Researcher: The target is a type II toxin-antitoxin system HicB family antitoxin from the Terrabacteria group: MTDEPNYTMLIQWPDDDQAFLVTLPAWEERVFGPVTHGDTYEAAARNGLAVIELLIESAVAHGEPLPGPRHYANASD

The starting antibody Fv, with VH and VL each numbered sequentially, is: VH: EVQLVQSGAEVKKPGESLKISCKGSGYTFTSYYVGWVRQMPGKGLEWMGMIRPGDSKIYYSEKFKVQVTISADKSISTAYLQWSSLKASDTAMYYCARTLSSYTQAFAYWGQGTLVTVSS VL: DIVMTQTPLSLSVTPGQPASISCRSSQSVSNPNGPASLHWYLQKPGQSPQLLIYEASKRFSGVPDRFSGSGSGTDFTLKISRVEAEDVGVYYCMQDMMKPATFGQGTKVEIK

Co-folded model of the target and the binder:
């Protein structure tokens, strides 16, 4: 909404789960991954954004620093 | 049918090492987390940590991180919980459990438990 | 760590009557439009825990429909519409929103 950092979302469709899985690379030290899921790309993205908002609220409430954004660009060759 | 079979009860003395096992069958062992849950006598359940054997991703509760080691051997579909030096306070029932899916950490399938008794 | 607080800690129920167990988390474990990170287990006397309800309201395979879950945010409820003798044991809620996953302290359900 205001000065919150933008975080990369990774949305993947694994064969076994029949769901779009959402991973937040910048938050992997604090949360289980994947962090949420959805039945469509849109639902997964919306759920991922809601999780980001909750994680930021929790970190601020507990006086914890926000993790730096992680840009998706580093897939190996 | 998904099954988790744990190693048998152990009676140990303080200072001894111990490694207990949890063998999974009926599913792709490498694809799901296997977690460990402690239940001290007459007490509730405590989440200790979990491992995804395919890539060895491990999560620990900070309470247990320095007390135990979680590992897996995917060639025999077995997860392990181990202590290098047991204390009397480690006396408890230890359960292994498999998560429901790769994205929710609800424990859907449970082993029968391993009772560990540590006494002088 | 997210603290999960169950009420009541014990409950005596006449067979055939309803039972309700509350679980409150110290911070939100659900998002408004997505799955809740809140699960319910039953540990019957002398047995391993078993999953009853996952994601607040979804019944696990083989769980009777007399068990239902509801709630969002920080407040969740497990209901048993008609308690049977086989339902005795200790009920636990658990969150997996944040590391570490945490259980409530348990609610013992007995037949009176």
């Amino acid at each position: 909404m205001t000065d919150e950092p933008n975080y990369t979302m990774l949305i993947q469709w694994p064969d076994d789960d029949q769901a779009f899985l959402v991973t937040l690379p910048a938050w992997e030290e604090r949360v289980f991954g994947p962090v949420t899921h959805g039945d469509t790309y849109e639902a997964a993205a919306r759920n991922g954004l809601a999780v980001i908002e909750l994680l930021i609220e929790s970190a601020v409430a507990h006086g914890e620093p926000l993790p730096g954004p992680r840009h998706y660009a580093n897939a190996s060759d | 049918e998904v099954q988790l079979v744990q190693s048998g009860a152990e009676v140990k003395k303080p200072g001894e090492s111990l490694k207990i096992s949890c063998k999974g069958s009926g599913y792709t062992f490498t694809s799901y987390y296997v977690g460990w849950v402690r239940q001290m006598p007459g007490k509730g359940l405590e989440w200790m940590g979990m491992i995804r054997p395919g890539d060895s991703k491990i999560y620990y509760s900070e309470k247990f991180k320095v007390q135990v080691t979680i590992s897996a051997d995917k060639s025999i579909s077995t997860a392990y919980l181990q202590w290098s030096s047991l204390k009397a306070s480690d006396t408890a029932m230890y359960y292994c459990a498999r998560t429901l899916s790769s994205y929710t950490q609800a424990f859907a399938y449970w082993g029968q438990g391993t009772l560990v008794t540590v006494s002088s | 760590d997210i603290v999960m607080t169950q009420t009541p800690l014990s409950l005596s129920v006449t067979p055939g009557q309803p039972a309700s167990i509350s679980c409150r988390s110290s911070q939100s474990v659900s998002n408004p439009n997505g799955p809740a990170s809140l699960h319910w287990y039953l540990q019957k006397p002398g047995q391993s825990p078993q999953l009853l309800i996952y994601e607040a309201s979804k019944r696990f395979s083989g769980v009777p429909d007399r068990f239902s879950g509801s709630g969002s945010g920080t407040d969740f409820t497990l209901k048993i519409s008609r308690v049977e003798a086989e339902d005795v044991g200790v009920y636990y809620c658990m969150q997996d929103m944040m590391k570490p996953a945490t259980f409530g302290q348990g609610t013992k359900v007995e037949i009176k």

Modeller: All structures and outcomes here are computed predictions, with none confirmed by experiment.

Researcher: VL Pro35 rests against target His37. True or false: with Pro35 to Ile, predicted binding falls below that of the start.

Modeller: False; it is about equal, so the start remains the working design. Ile keeps the contact, and VL Asn33 gains a hydrogen bond to target Asn47 without evident benefit.

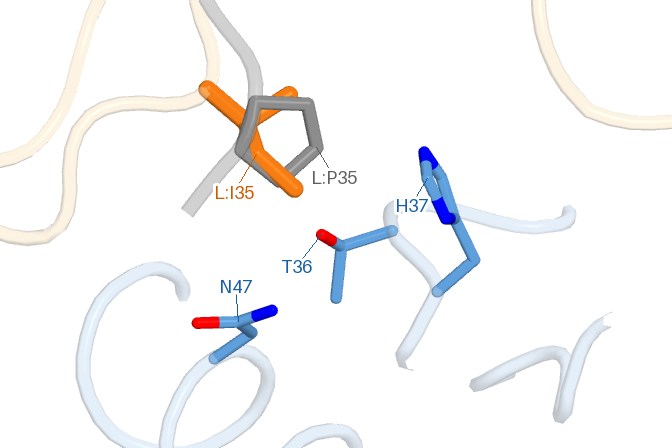
VL Pro35 to Ile, with the old side chain gray, the new one orange, and target Thr36, His37 and Asn47 blue. These views use one predicted model apiece and draw its polar contacts as dashes; the text goes by what most predictions agree on, which may be fewer bonds.

Researcher: VL Ser30 grazes target Leu54. Does Ser30 to Lys improve or spoil modelled binding?

Modeller: Seemingly neither, and Ser stays. Lys also only grazes Leu54, and contacts gained elsewhere make little difference.

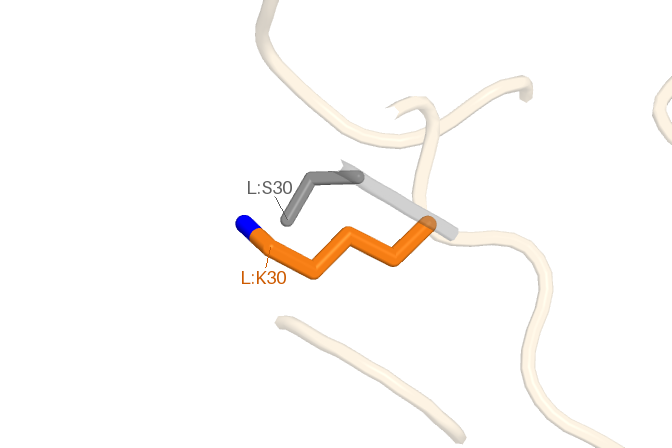
VL Ser30 to Lys, with no target residue near enough to draw.

Researcher: Back at target His37, true or false: VL Pro35 to Tyr is predicted to bind less tightly than the working design.

Modeller: False; it is roughly level, so Pro stays. Tyr also lies against His37, while VL Met97 loses target Leu54.

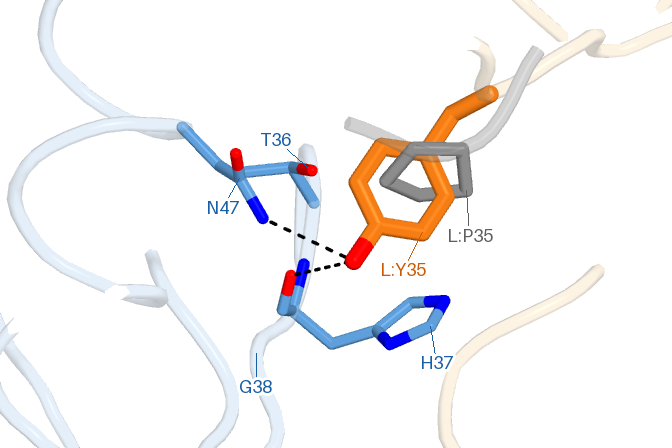
VL Pro35 to Tyr beside target Thr36, His37, Gly38 and Asn47.

Researcher: VH Gln105, in CDR-H3, contacts target Phe32. Would Gln105 to Tyr be expected to raise or lower binding?

Modeller: Raise it, most likely, and this becomes the working design. Tyr keeps Phe32 and hydrogen-bonds to the backbone of target Gly33 and Pro34. Its ring probably suits the aromatic neighbour while positioning the hydroxyl.

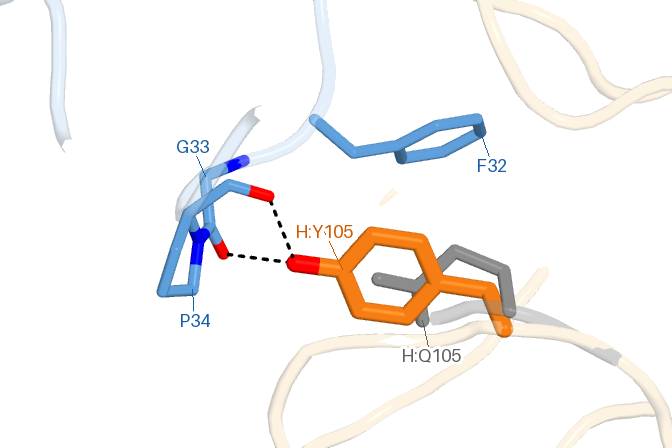
VH Gln105 to Tyr beside target Phe32, Gly33 and Pro34.

Researcher: VH Ser101 makes no stable target contact. Does the Ser101 to Thr variant bind more tightly in the prediction?

Modeller: No, it is essentially unchanged, and Ser stays. Thr finds no lasting contact either.

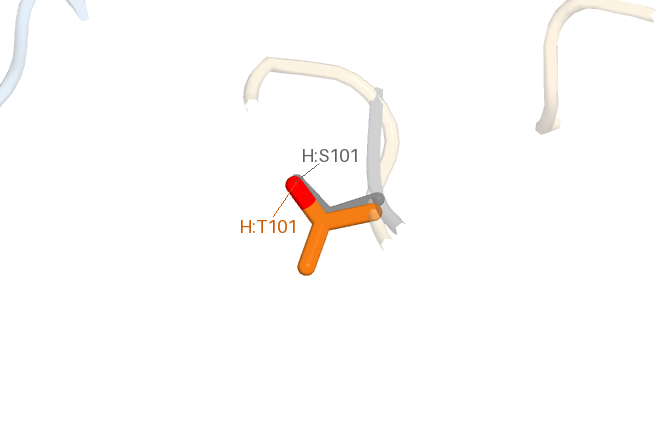
VH Ser101 to Thr, with no target residue near enough to draw.

Researcher: VL Phe60, in CDR-L2, also lacks a lasting contact. Tell me whether Phe60 to Ala leaves predicted binding better or worse.

Modeller: Neither, presumably because Ala is equally uninvolved. Phe stays.

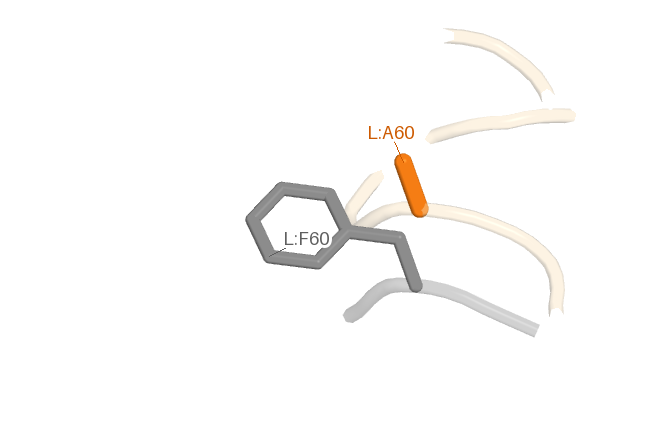
VL Phe60 to Ala, with no target residue near enough to draw.

Researcher: VL Met97, in CDR-L3, leans on target Leu54. True or false: with Met97 to Leu, modelled binding falls short of the working design.

Modeller: False; it is better, and Leu is carried forward. It lightly brushes target Arg30, Val31, Phe32, Val35, Val51 and Leu54. A branched, less flexible side chain may fit this largely hydrophobic patch better.

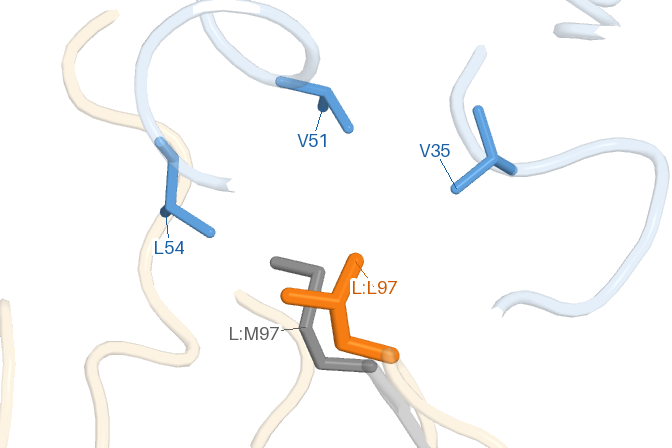
VL Met97 to Leu beside target Val35, Val51 and Leu54.

Researcher: VH Met50 contacts target Phe32, VL Asp96 grazes it, and VL Met98 meets target Arg30 and Leu55. Together, do Met50 to Ile, Asp96 to Ile and Met98 to Asp improve or spoil predicted binding?

Modeller: They spoil it badly and are dropped. Both isoleucines contact Phe32, but Asp98 merely brushes it and loses its former partners. VL hydrogen bonds to target Ser58 and Glu28 disappear, though VH gains others. A charge near hydrophobic Leu55 may be costly, but no single replacement can be blamed.

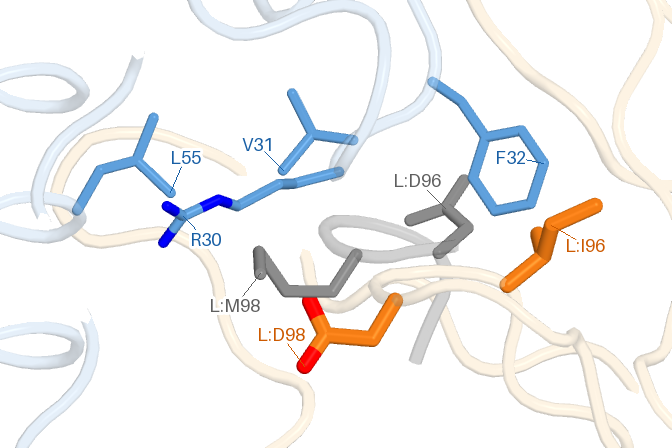
VL Met98 to Asp and Asp96 to Ile beside target Arg30, Val31, Phe32 and Leu55.

Researcher: VL Asn31, in CDR-L1, touches target Ala50. True or false: the Asn31 to Thr variant is predicted to bind less tightly.

Modeller: False; predicted binding tightens, and Thr joins the working design. It reaches target Ala50, Val51 and Leu54, a nonpolar helix face that probably suits its methyl group.

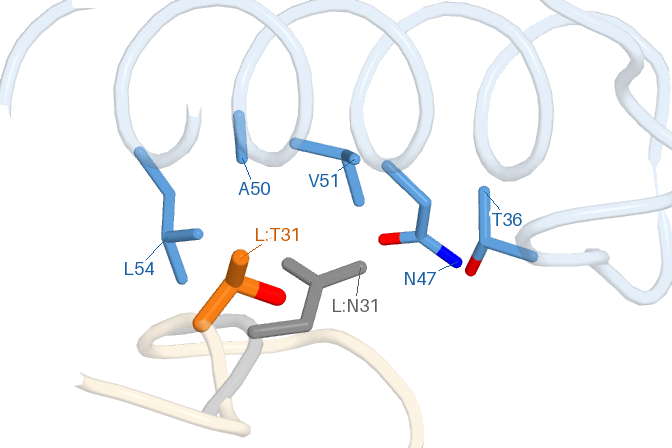
VL Asn31 to Thr beside target Ala50, Val51 and Leu54.

Researcher: VH Tyr103 spans target Asp17, Ala19, Leu21, Pro34 and His37. Would Tyr103 to Lys be expected to raise or lower binding?

Modeller: Likely neither, so Tyr stays. Lys keeps all but Pro34, and VH Ser102 gains a backbone hydrogen bond to Asp17, which may compensate.

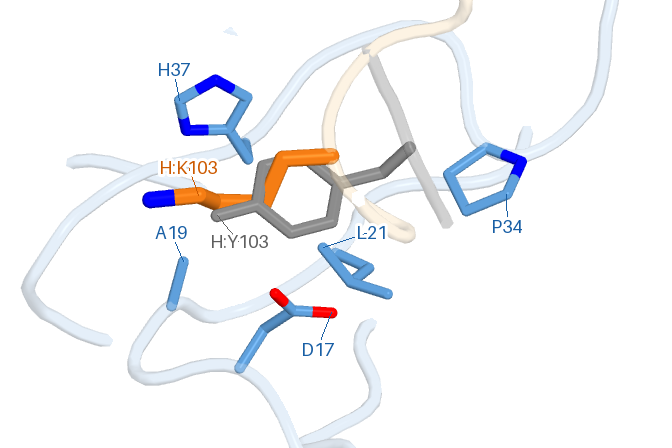
VH Tyr103 to Lys beside target Asp17, Ala19, Leu21, Pro34 and His37.

Researcher: On that same patch, does VH Tyr103 to Ala give tighter modelled binding?

Modeller: No, it is essentially unchanged, and Tyr stays. Ala keeps only target Pro34 and His37, but VH Ser31, Ser102 and Thr104 gain hydrogen bonds to target Asp16, Asp17 and His37 respectively. The ring appears dispensable.

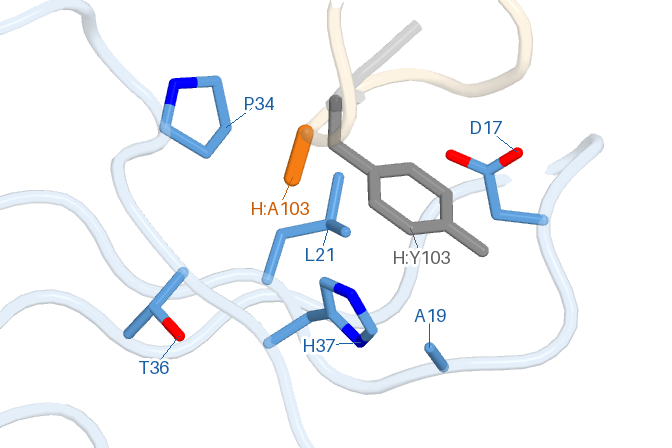
VH Tyr103 to Ala beside target Asp17, Ala19, Leu21, Pro34 and His37.

Researcher: VH Met50 and Tyr105 contact target Phe32, with Tyr105 also bonding to nearby backbone, and VL Thr31 sits on the target helix. Tell me whether Met50 to Phe, Tyr105 to Leu and Thr31 to Met together leave predicted binding better or worse.

Modeller: Far worse, so none is kept. Phe50 has no stable contact, Leu105 keeps Phe32 but lacks the hydrogen bonds, and Met31 loses target Leu54. Any of these losses could contribute.

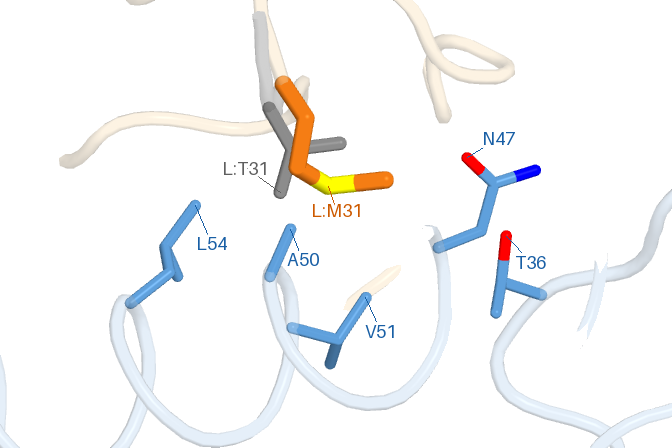
VL Thr31 to Met beside target Ala50, Val51 and Leu54.

Researcher: VL Pro35 still rests on target His37. True or false: with Pro35 to Thr, the antibody is no longer expected to bind as well.

Modeller: True, and Pro stays. Thr makes no lasting contact, and VL Glu55 loses its hydrogen bond to His37. Ile and Tyr preserved the packing, so a small polar side chain may be a poorer fit.

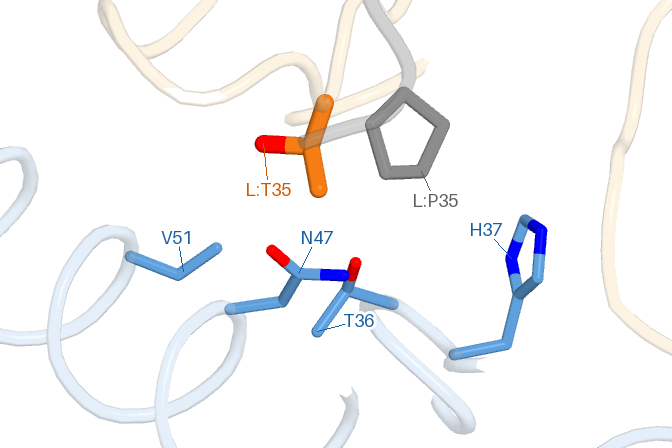
VL Pro35 to Thr beside target Thr36, His37, Asn47 and Val51.

Researcher: VH Tyr103 covers the patch around target Leu21. Does Tyr103 to Trp tend to improve or spoil modelled binding?

Modeller: It tends to spoil it, so Tyr stays. Trp keeps target Asp17, Leu21 and His37 but loses Ala19 and Pro34. Lys and Ala each lost one of those harmlessly, so bulk may be the problem.

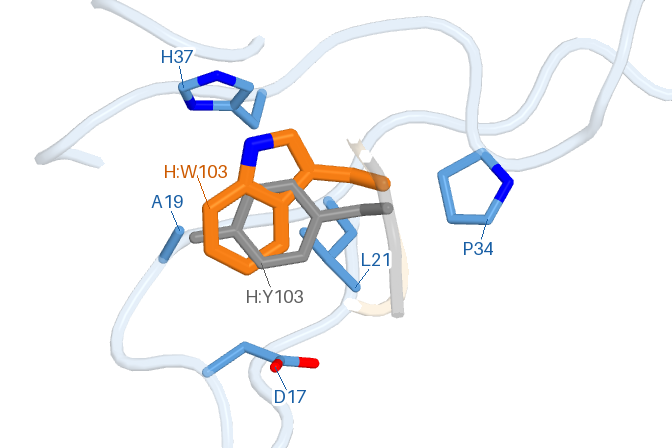
VH Tyr103 to Trp beside target Asp17, Ala19, Leu21, Pro34 and His37.

Researcher: In VL, Pro35 touches target His37, Ser37 has no stable contact, and Met98 meets target Arg30 and Leu55. True or false: combining Pro35 to Ile, Ser37 to Tyr and Met98 to Leu weakens predicted binding.

Modeller: False; it strengthens it, and all three enter the working design. Ile35 contacts target Asn47, Tyr37 hydrogen-bonds to the backbone of target Val35, and Leu98 keeps Arg30. Elsewhere, hydrogen bonds form to target Gly33, Asn47 and His62, while VL Glu55's bond to His37 and some packing on target Asp17 and Leu54 are lost. Ile35 alone was neutral earlier, and Tyr37's reach may help, but the credit cannot be separated.

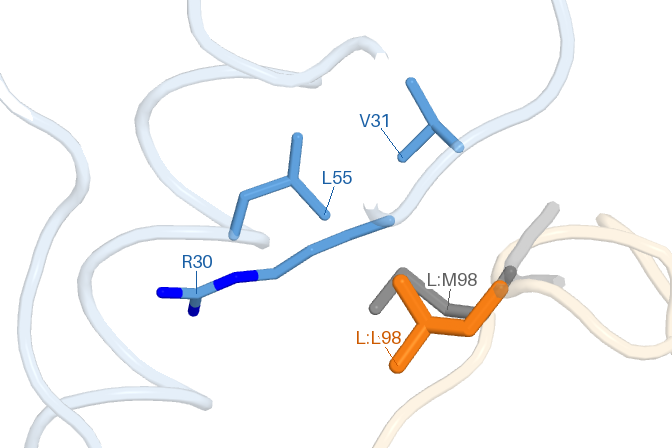
VL Met98 to Leu beside target Arg30, Val31 and Leu55.

Researcher: VH Ser102 hydrogen-bonds to target Asp17. Would Ser102 to Gly be expected to raise or lower binding?

Modeller: Probably neither, and Ser stays. Gly bonds to Asp17 through its backbone, so the hydroxyl seems unnecessary.

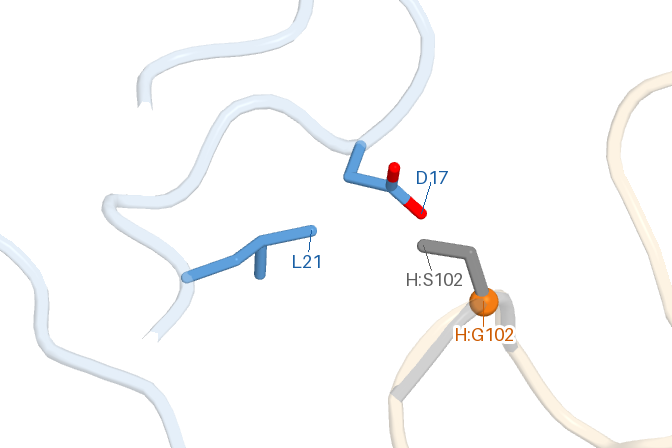
VH Ser102 to Gly beside target Asp17 and Leu21.

Researcher: VL Lys99 lies along target Glu29 through Phe32 and bonds to the backbone of Glu28 and Arg30. Is the Lys99 to Thr variant predicted to bind more tightly?

Modeller: No, about equally, so Lys stays. Thr loses Glu28 and Glu29 but keeps the remaining packing and the backbone-to-backbone bond with Arg30, which may matter more than charge.

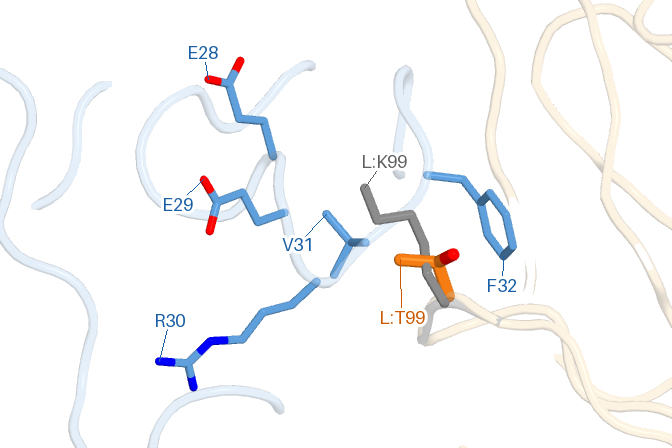
VL Lys99 to Thr beside target Glu28 through Phe32.

Researcher: VH Tyr59, in CDR-H2, contacts target Phe32 and bonds to the Gly33 backbone. Tell me whether Tyr59 to Lys leaves computed binding better or worse.

Modeller: Neither, and Tyr stays. Lys keeps Phe32 and bonds instead to the backbone of target Glu28 and Val31. Other hydrogen bonds shift too, apparently an even trade.

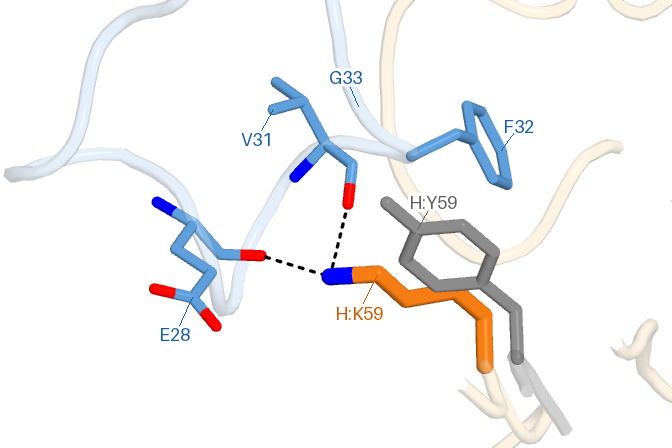
VH Tyr59 to Lys beside target Glu28, Val31, Phe32 and Gly33.

Researcher: Which design is best overall?

Modeller: The one carrying VH Tyr105 and VL Thr31, Ile35, Tyr37, Leu97 and Leu98. It is predicted to bind far better than the start, with a confidently modelled interface: VH: EVQLVQSGAEVKKPGESLKISCKGSGYTFTSYYVGWVRQMPGKGLEWMGMIRPGDSKIYYSEKFKVQVTISADKSISTAYLQWSSLKASDTAMYYCARTLSSYTYAFAYWGQGTLVTVSS VL: DIVMTQTPLSLSVTPGQPASISCRSSQSVSTPNGIAYLHWYLQKPGQSPQLLIYEASKRFSGVPDRFSGSGSGTDFTLKISRVEAEDVGVYYCMQDLLKPATFGQGTKVEIK

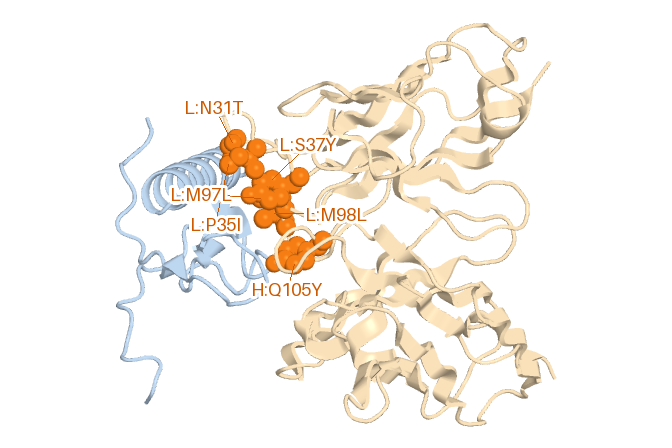
The final complex, with the target pale blue, the binder pale orange and side chains that differ from the start as orange spheres.

Researcher: What does this target want from a binder?

Modeller: The predictions favor surrounding target Phe32 with aromatic and hydrophobic groups, here VH Trp47, Met50, Tyr59 and Tyr105 and VL Ala101. They also favor hydrogen bonds to the neighbouring target backbone, as from VH Tyr105 and VL Tyr37 and Lys99. Against the target helix from Ala50 to Leu55, they favor compact branched side chains, namely VL Thr31 and Leu97. Those two and VH Tyr105 have the clearest individual support.

VH positions 59, 102 and 103 and VL 99 tolerate some change. The predictions argue against Trp at VH 103 and Thr at VL 35, and strongly against the combinations that include Asp at VL 98 or Phe at VH 50 with Leu at VH 105.